Reshaping a minibinder against the chaperone FliS

The starting design was a 68-residue minibinder with three helices, lying across a largely helical face of FliS, a flagellar secretion chaperone from Thermoanaerobacteraceae. All the structures and binding effects described here were computed, and none was measured.

Target sequence: MAKKDNLHDQYLQTAVATAPPGRLLLMLYDGVIGFLSRAVDALESRNYEEANRFIVRAQEIVSELISTLDMEYEIAQALHKLYDYFNRRLIEANVKKDSTPIHEVQGYLRELREIWAKAVVTVGAGAAPPPHAAGMEV

Starting design: NNMSKEEALKRAREFAENDGGQGVDGIKDPELRKIFIVFYLRLYEAESDEEIFEALEEFKREVKEALQ

A model of the two together, with the target as the first chain:
């Protein structure tokens, strides 16, 4: 009874942390990556108003990732720490107008995205990624 | 704390073997699945930005080796 309930709780915890194994998670990751690329381009052009705008957009998507987490689960707590770390690095980049923390966060997101793309065995594992939803406000 | 690490790895293996974790069970490559779960466990235990950075760098290195 108790052991089966614990496994069930861990199972649900896993399902919540990986619950959007398909399109939503990949779309949100692509959204952050896309805005961060535009933020880097803006910084290179010394367009600091646009850089700020794109960094803030990326942070809004990271907040969306956080908001989908059920913090009762240990995996969600791990992801929350990771996303908070990304936000701190992006704030640093925006304050200093320095693309180095942006490149780091973007690189980590690409690695995570690639693993999740390979992990998505559900509907659409071999299909083209969905359109980039985060870009619709550009 | 070695006891915490060994328990975490044991739970990671049990987690990877349970057929209800939709993201983890979808990972066909057992090496990538292990890397991902270990990464999550290191994040769970991290108490500083330095520890989070170390977990990310280890994850990046292990993924690079596994996908080579």
């Amino acid at each position: 009874m108790a052991k089966k309930d614990n496994l069930h709780d861990q199972y649900l915890q896993t399902a919540v942390a990986t619950a959007p194994p398909g399109r939503l998670l990949l779309m949100l990751y692509d959204g952050v990556i896309g805005f961060l690329s535009r933020a880097v381009d803006a910084l290179e052009s010394r367009n600091y108003e646009e850089a700020n705008r794109f960094i803030v957009r990326a942070q809004e998507i990271v907040s969306e990732l956080i908001s989908t987490l059920d913090m009762e689960y240990e995996i969600a707590q791990a992801l929350h720490k990771l996303y908070d770390y990304f936000n701190r690095r992006l704030i640093e980049a925006n304050v200093k107008k320095d693309s180095t923390p942006i490149h780091e966060v973007q690189g980590y997101l690409r690695e995570l995205r690639e693993i999740w793309a390979k992990a998505v065995v559900t509907v659409g594992a071999g299909a083209a990624p969905p359109p980039h939803a985060a870009g619709m406000e550009v | 704390n070695n006891m915490s690490k060994e328990e975490a790895l044991k739970r990671a293996r049990e987690f990877a073997e349970n057929d209800g974790g939709q993201g983890v069970d979808g990972i066909k490559d057992p090496e990538l699945r292990k890397i991902f779960i270990v990464f999550y466990l290191r994040l769970y235990e991290a108490e500083s930005d330095e520890e989070i950075f170390e977990a990310l760098e280890e994850f990046k290195r292990e993924v690079k080796e596994a996908l080579q």

The binder's second and third helices made most of the contact. Its Phe36, Phe39, Tyr40, Leu43, Leu56 and Phe59 covered a hydrophobic stretch of the target that included Ile75, Leu79, Leu82, Leu112, Ile115 and Trp116. The backbone of binder residues Leu43, Tyr44 and Ala46 hydrogen-bonded to the target's Lys81, and binder Asp49 formed a salt bridge with target Arg88. A script chose the mutations, and each trial was built on and compared with the best design so far, called the working design.

In trial 1, the binder bearing A12G/D19N was predicted to stick to FliS better than the starting design. Position 12, in the first helix, had no lasting contact before or after. Asp19 had none either, but Asn19 hydrogen-bonded to the backbone of the target's Glu74 and Ile75 and rested against Ile75. A neutral amide can donate hydrogen bonds and may sit more easily beside an acidic residue, though neither mutation was tested alone. Both were kept.

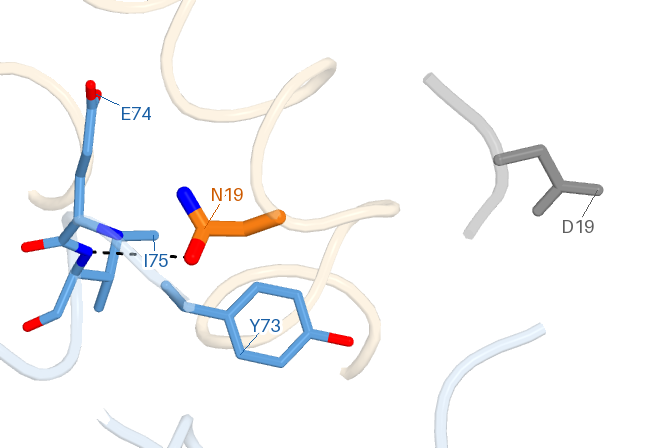
D19N near target Tyr73, Glu74 and Ile75, with the old binder laid onto the new pose, the old side chain gray, the new one orange and target residues blue. The close-ups each come from a single predicted structure, whose polar contacts are dashed; the discussion ignores those that don't recur across predictions.

Predicted binding after F15N/I27W, in trial 2, was weaker. The binder's Phe15 had lain against target Glu74 and Ile75, while its loop residue Ile27 only grazed Ala119. The variant could not be placed reliably, so its contacts are unknown. Losing an aromatic ring or crowding the loop could each have been responsible. The pair was dropped.

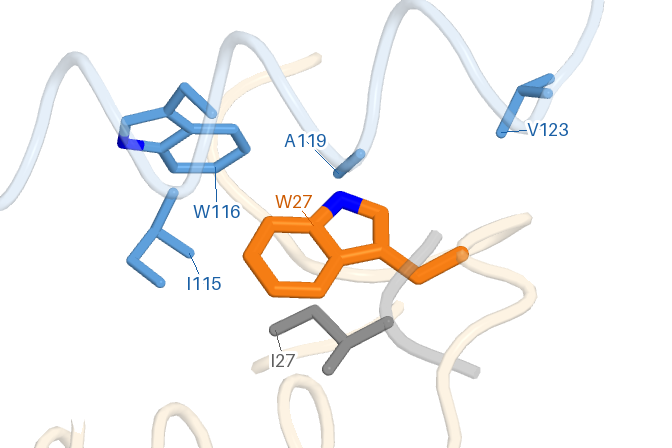
I27W with target Ile115, Trp116, Ala119 and Val123.

Trial 3 looked at A46W, and the prediction was a large drop in binding. Ala46 sat in the loop between the binder's second and third helices, with its backbone hydrogen-bonded to target Lys81. No trustworthy pose emerged with tryptophan, which suggests that this turn had little room for so bulky a side chain. Alanine stayed.

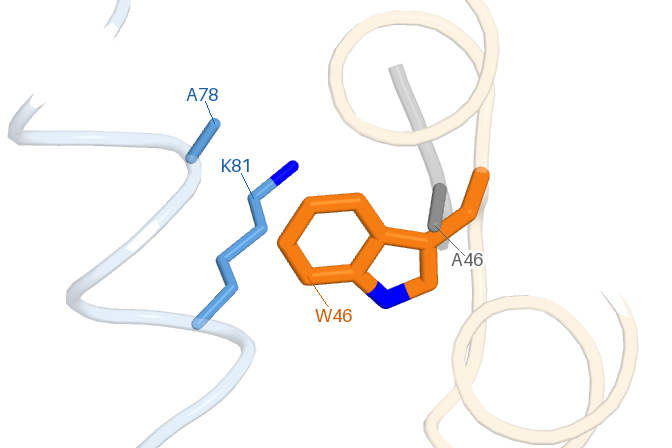
A46W near target Ala78 and Lys81, with the variant laid onto the earlier design's pose.

When F36M was introduced in trial 4, modelled binding improved greatly. Phe36, in the second helix, had touched the target's Leu112, Ile115 and Trp116, whereas Met36 touched only Ile115. Elsewhere, binder Leu56 gained contact with target Phe86, and binder Phe59 with Ile115. Flexible methionine may have let the neighboring helix settle in a way the rigid ring did not. Met36 joined the working design.

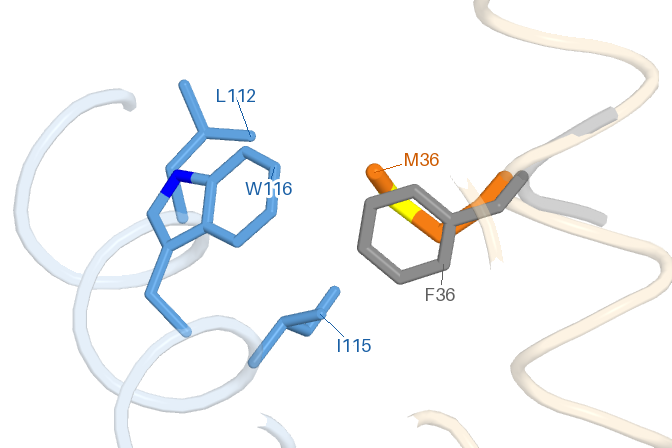
F36M with target Leu112, Ile115 and Trp116.

The binder bearing G26R, in trial 5, was predicted to hold on far less well than the working design. Gly26, in the loop after the first helix, had made a backbone hydrogen bond to target Thr122. Arg26 instead met Val123 and hydrogen-bonded to the backbone of Ala128. Those new contacts do not explain the loss, though a long, charged side chain may have strained the loop. It was not kept.

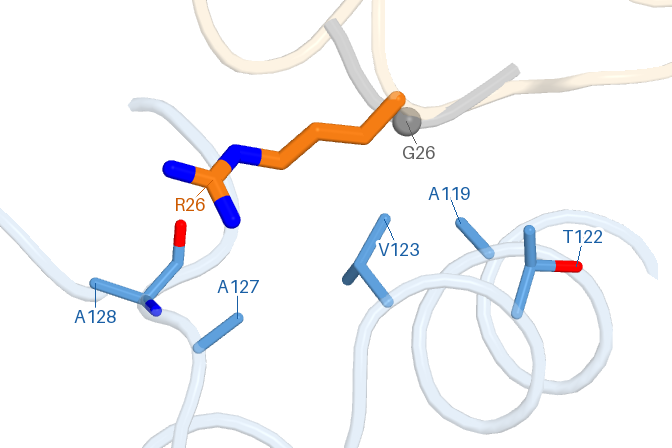
G26R with target Ala119, Thr122, Val123, Ala127 and Ala128.

In trial 6, computed binding after I27V/F53M/L56I was much weaker. The binder's Ile27 had been resting on target Ile115, and its Phe53 only brushed Tyr85 and Tyr108. Binder Leu56, in the third helix, nestled among the target's Leu82, Tyr85, Phe86 and Tyr108. Isoleucine branches closer to the backbone and might fit that site poorly, but with three changes and no reliable pose, the cause remained open. All three were discarded.

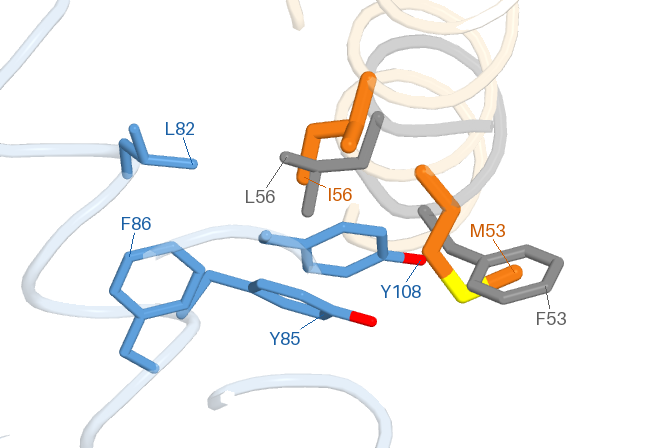
L56I and F53M with target Leu82, Tyr85, Phe86 and Tyr108.

Trial 7 tested N18R, which was predicted to make little difference to binding. Asn18, in the first helix, had no lasting contact, and Arg18 formed a salt bridge with target Glu74. Salt bridges at a protein's surface often gain little over the water they displace, which may be what happened here. The working design was unchanged.

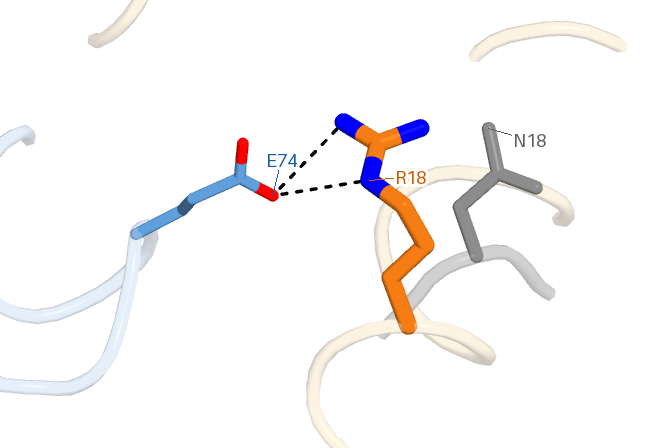
N18R with target Glu74.

With Y44N introduced in trial 8, predicted binding weakened. Tyr44, at the end of the second helix, had lain along the target's Glu74 and Gln77 and hydrogen-bonded to Glu74. Asn44 kept only the backbone bond to Lys81, apparently too short to replace the ring and its hydroxyl. Binder Gly26 also lost its bond to target Thr122, and binder Leu56 its contact with Phe86. Tyrosine stayed.

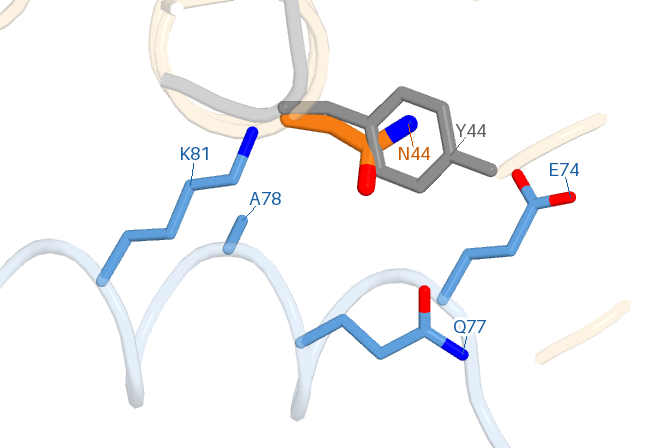
Y44N with target Glu74, Gln77, Ala78 and Lys81.

In trial 9, the binder bearing N18R/Q22K/Y40F/L41F was predicted to grip FliS better than the working design. Arg18 again paired with target Glu74. Lys22, in the loop, kept glutamine's contact with target Tyr73 and added Pro130. Phe40 retained tyrosine's contacts with target Ile75 and Leu79 and also reached Trp116, plausibly because a ring without a hydroxyl suited that oily patch. Position 41 stayed off the target. Since N18R alone had changed little, the gain probably involved the other mutations, but none can be singled out. All four were carried forward.

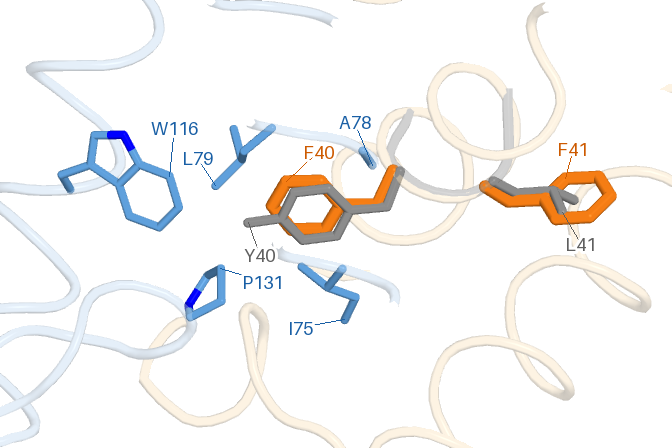
Y40F and L41F with target Ile75, Ala78, Leu79, Trp116 and Pro131.

Modelled binding after R13K/N19D/K22E/M36F, in trial 10, was weaker. Position 13 touched the target in neither form. Asp19 kept the backbone bonds to target Glu74 and Ile75, but its side chain now lay against Tyr73 and Glu74 rather than Glu74 and Ile75. Glu22 hydrogen-bonded to Tyr73 and lost Pro130. Phe36 again spread over Leu112, Ile115 and Trp116, while binder Tyr44 and Phe59 stopped resting on target Glu74 and Glu111, respectively. Undoing F36M was a likely cost, and extra negative charge near Glu74 may have added to it. The set was rejected.

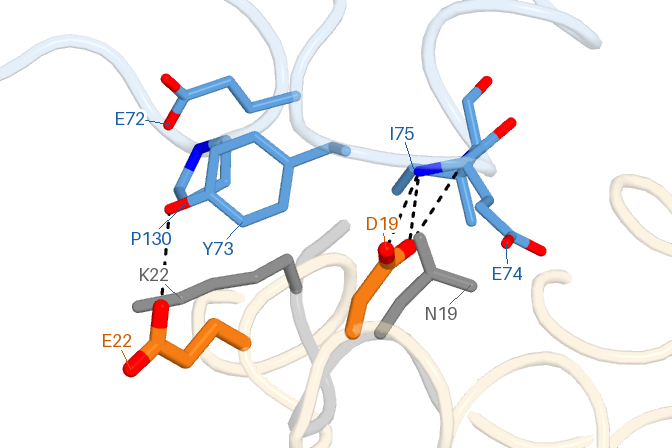
N19D and K22E with target Glu72, Tyr73, Glu74, Ile75 and Pro130.

Trial 11 tried G26S, and the prediction was essentially unchanged binding. Ser26 gave up glycine's backbone bond to target Thr122 and leaned on Ala119 instead. That bond therefore seemed dispensable, and arginine's earlier trouble more likely came from its size or charge. Glycine was retained.

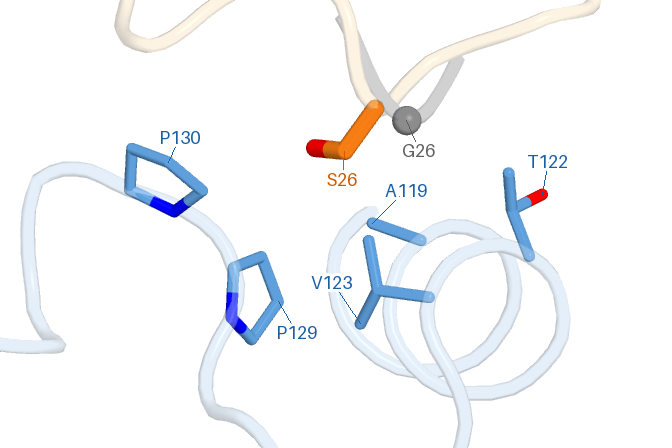
G26S with target Ala119, Thr122, Val123, Pro129 and Pro130.

When R13E/I37M/R42K was introduced in trial 12, computed binding improved. None of these positions, in the first and second helices, made lasting contact with FliS before or after. Binder Met36 gained contact with target Leu112, while binder Leu56 lost Phe86. The contacts offer no clear explanation, and the effect may have come through the binder's own packing or charge. All three entered the working design.

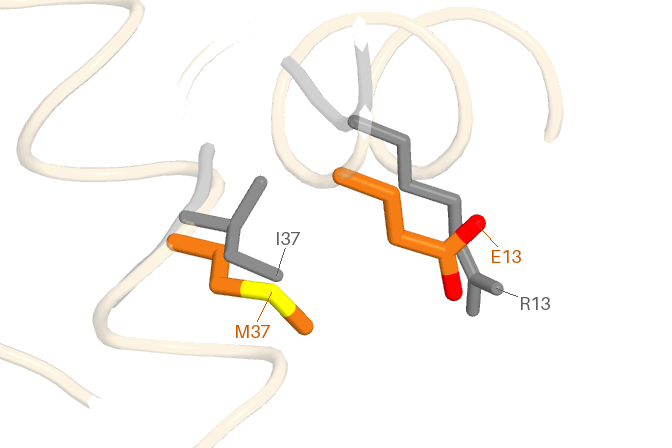
R13E and I37M, with no target residue close enough to be drawn.

The binder bearing F15L/R18G/F40W/Y44R, in trial 13, was predicted to bind far worse than the working design. Leu15 still met the target's Glu74 and Ile75, and Trp40 still met Ile75, Leu79 and Trp116. However, Gly18 lost the salt bridge to Glu74, and Arg44 kept only the backbone bond to Lys81. Binder Met36 also slipped off target Leu112 and Trp116. Weakening the hold around Glu74 and putting glycine in a helix were both plausible costs. None of the changes was kept.

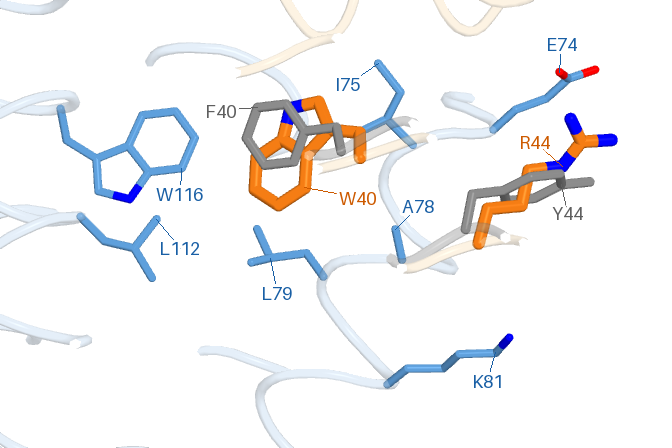
F40W and Y44R with target Glu74, Ile75, Ala78, Leu79, Lys81, Leu112 and Trp116.

Predicted binding after L56E/E57I, in trial 14, was much weaker. Glu56 occupied leucine's place against the target's Leu82, Tyr85 and Tyr108, putting a charge in a hydrophobic site and close to the like-charged Glu104. Binder Glu57 had rested against Tyr108 and hydrogen-bonded to it, whereas Ile57 hardly reached it. Both changes looked chemically unfavorable, and both were dropped.

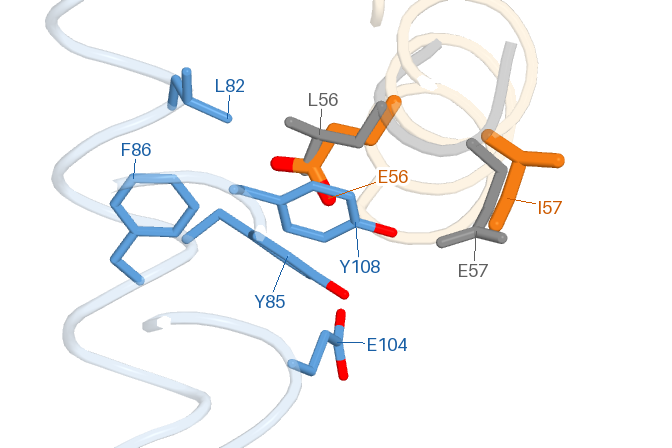
L56E and E57I with target Leu82, Tyr85, Phe86, Glu104 and Tyr108.

Trial 15 examined I27L/F40L/D49Q, and the prediction was a steep fall in binding. Leu27 kept the contact with target Ile115 and added Ala119. Leu40 reached only Leu79, losing the ring's contacts with Ile75 and Trp116. Gln49, in the third helix, still lay against target Tyr85 but traded the salt bridge with Arg88 for a hydrogen bond. An underfilled patch and a lost charge pair may have outweighed the added contact. The working design stood.

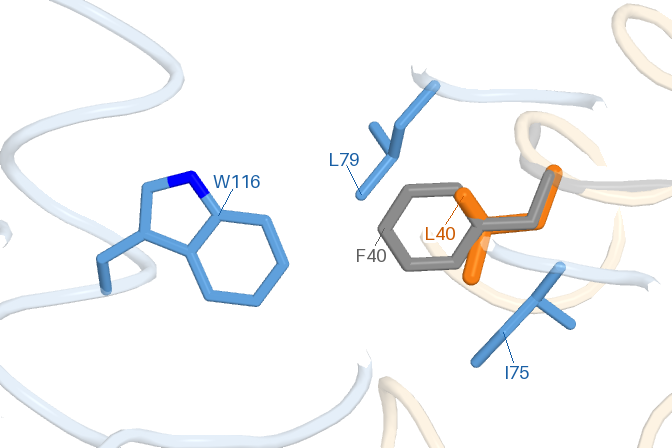
F40L with target Ile75, Leu79 and Trp116.

With Y44R/F53P introduced in trial 16, modelled binding weakened sharply. Arg44 hydrogen-bonded to target Gln77 and kept the backbone bond to Lys81, but it lost Glu74 and brought a positive charge close to that lysine. Pro53 rested on target Tyr85, which phenylalanine had only brushed, yet proline tends to distort helices, and nearby binder Asp49 lost its own contact with Tyr85. Either mutation could have done the damage, and neither was kept.

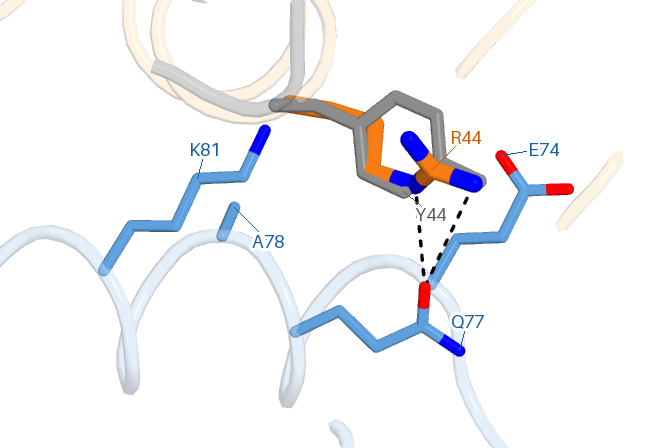
Y44R with target Glu74, Gln77, Ala78 and Lys81.

In trial 17, the binder bearing D25W/Y44F was predicted to stick less well than the working design. Loop position 25 made no lasting contact in either form. Phe44 preserved the contacts with target Glu74 and Gln77 and the backbone bond to Lys81, but lacked tyrosine's hydrogen bond to Glu74, although binder Asn19 gained one to that residue. The hydroxyl may have mattered, but an effect of Trp25 could not be excluded. The pair was set aside.

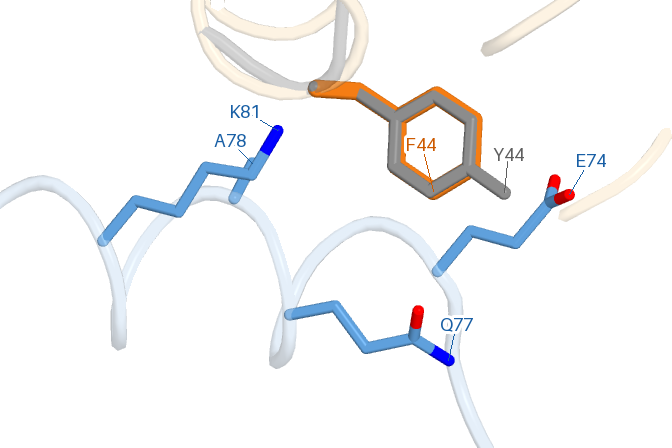
Y44F with target Glu74, Gln77, Ala78 and Lys81.

The best design overall was the one from trial 12, carrying A12G/R13E/N18R/D19N/Q22K/F36M/I37M/Y40F/L41F/R42K. It was predicted to bind far better than the starting design, with a confidently modelled interface.

Final design: NNMSKEEALKRGEEFAERNGGKGVDGIKDPELRKIMMVFFFKLYEAESDEEIFEALEEFKREVKEALQ

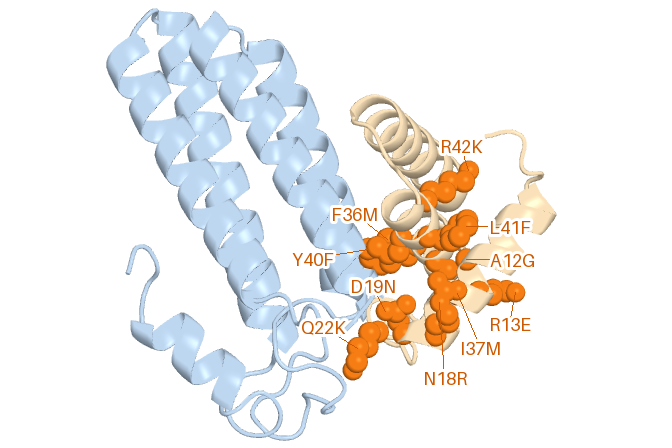
The whole final complex, with the target pale blue, the binder pale orange and the side chains that differ from the start as orange spheres.

The predictions favored a hydrophobic center with well-fitted side chains. The clearest single gain was flexible methionine at binder position 36, facing the target's Leu112, Ile115 and Trp116. The best design also placed Phe40 against target Ile75, Leu79 and Trp116, and Leu56 against Leu82, Tyr85 and Tyr108, although those choices were only tested alongside other changes. Binder Leu43 and Phe59 completed the center and were never varied.

Around that center, the predictions favored tyrosine at binder position 44, reaching target Glu74 and Gln77, and a small residue at 46, where the backbone met Lys81. With less certainty, they favored Phe15 and neutral Asn19 beside target Glu74 and Ile75, and acidic residues at 49 and 57 for Arg88 and Tyr108. They argued against tryptophan at 46, arginine at 26 and asparagine at 44, and, from combined mutations, against charge at 56, arginine at 44 and proline at 53. Extra contacts alone did not reliably improve predicted binding, and how a side chain fitted appeared to matter more than how much of FliS it touched.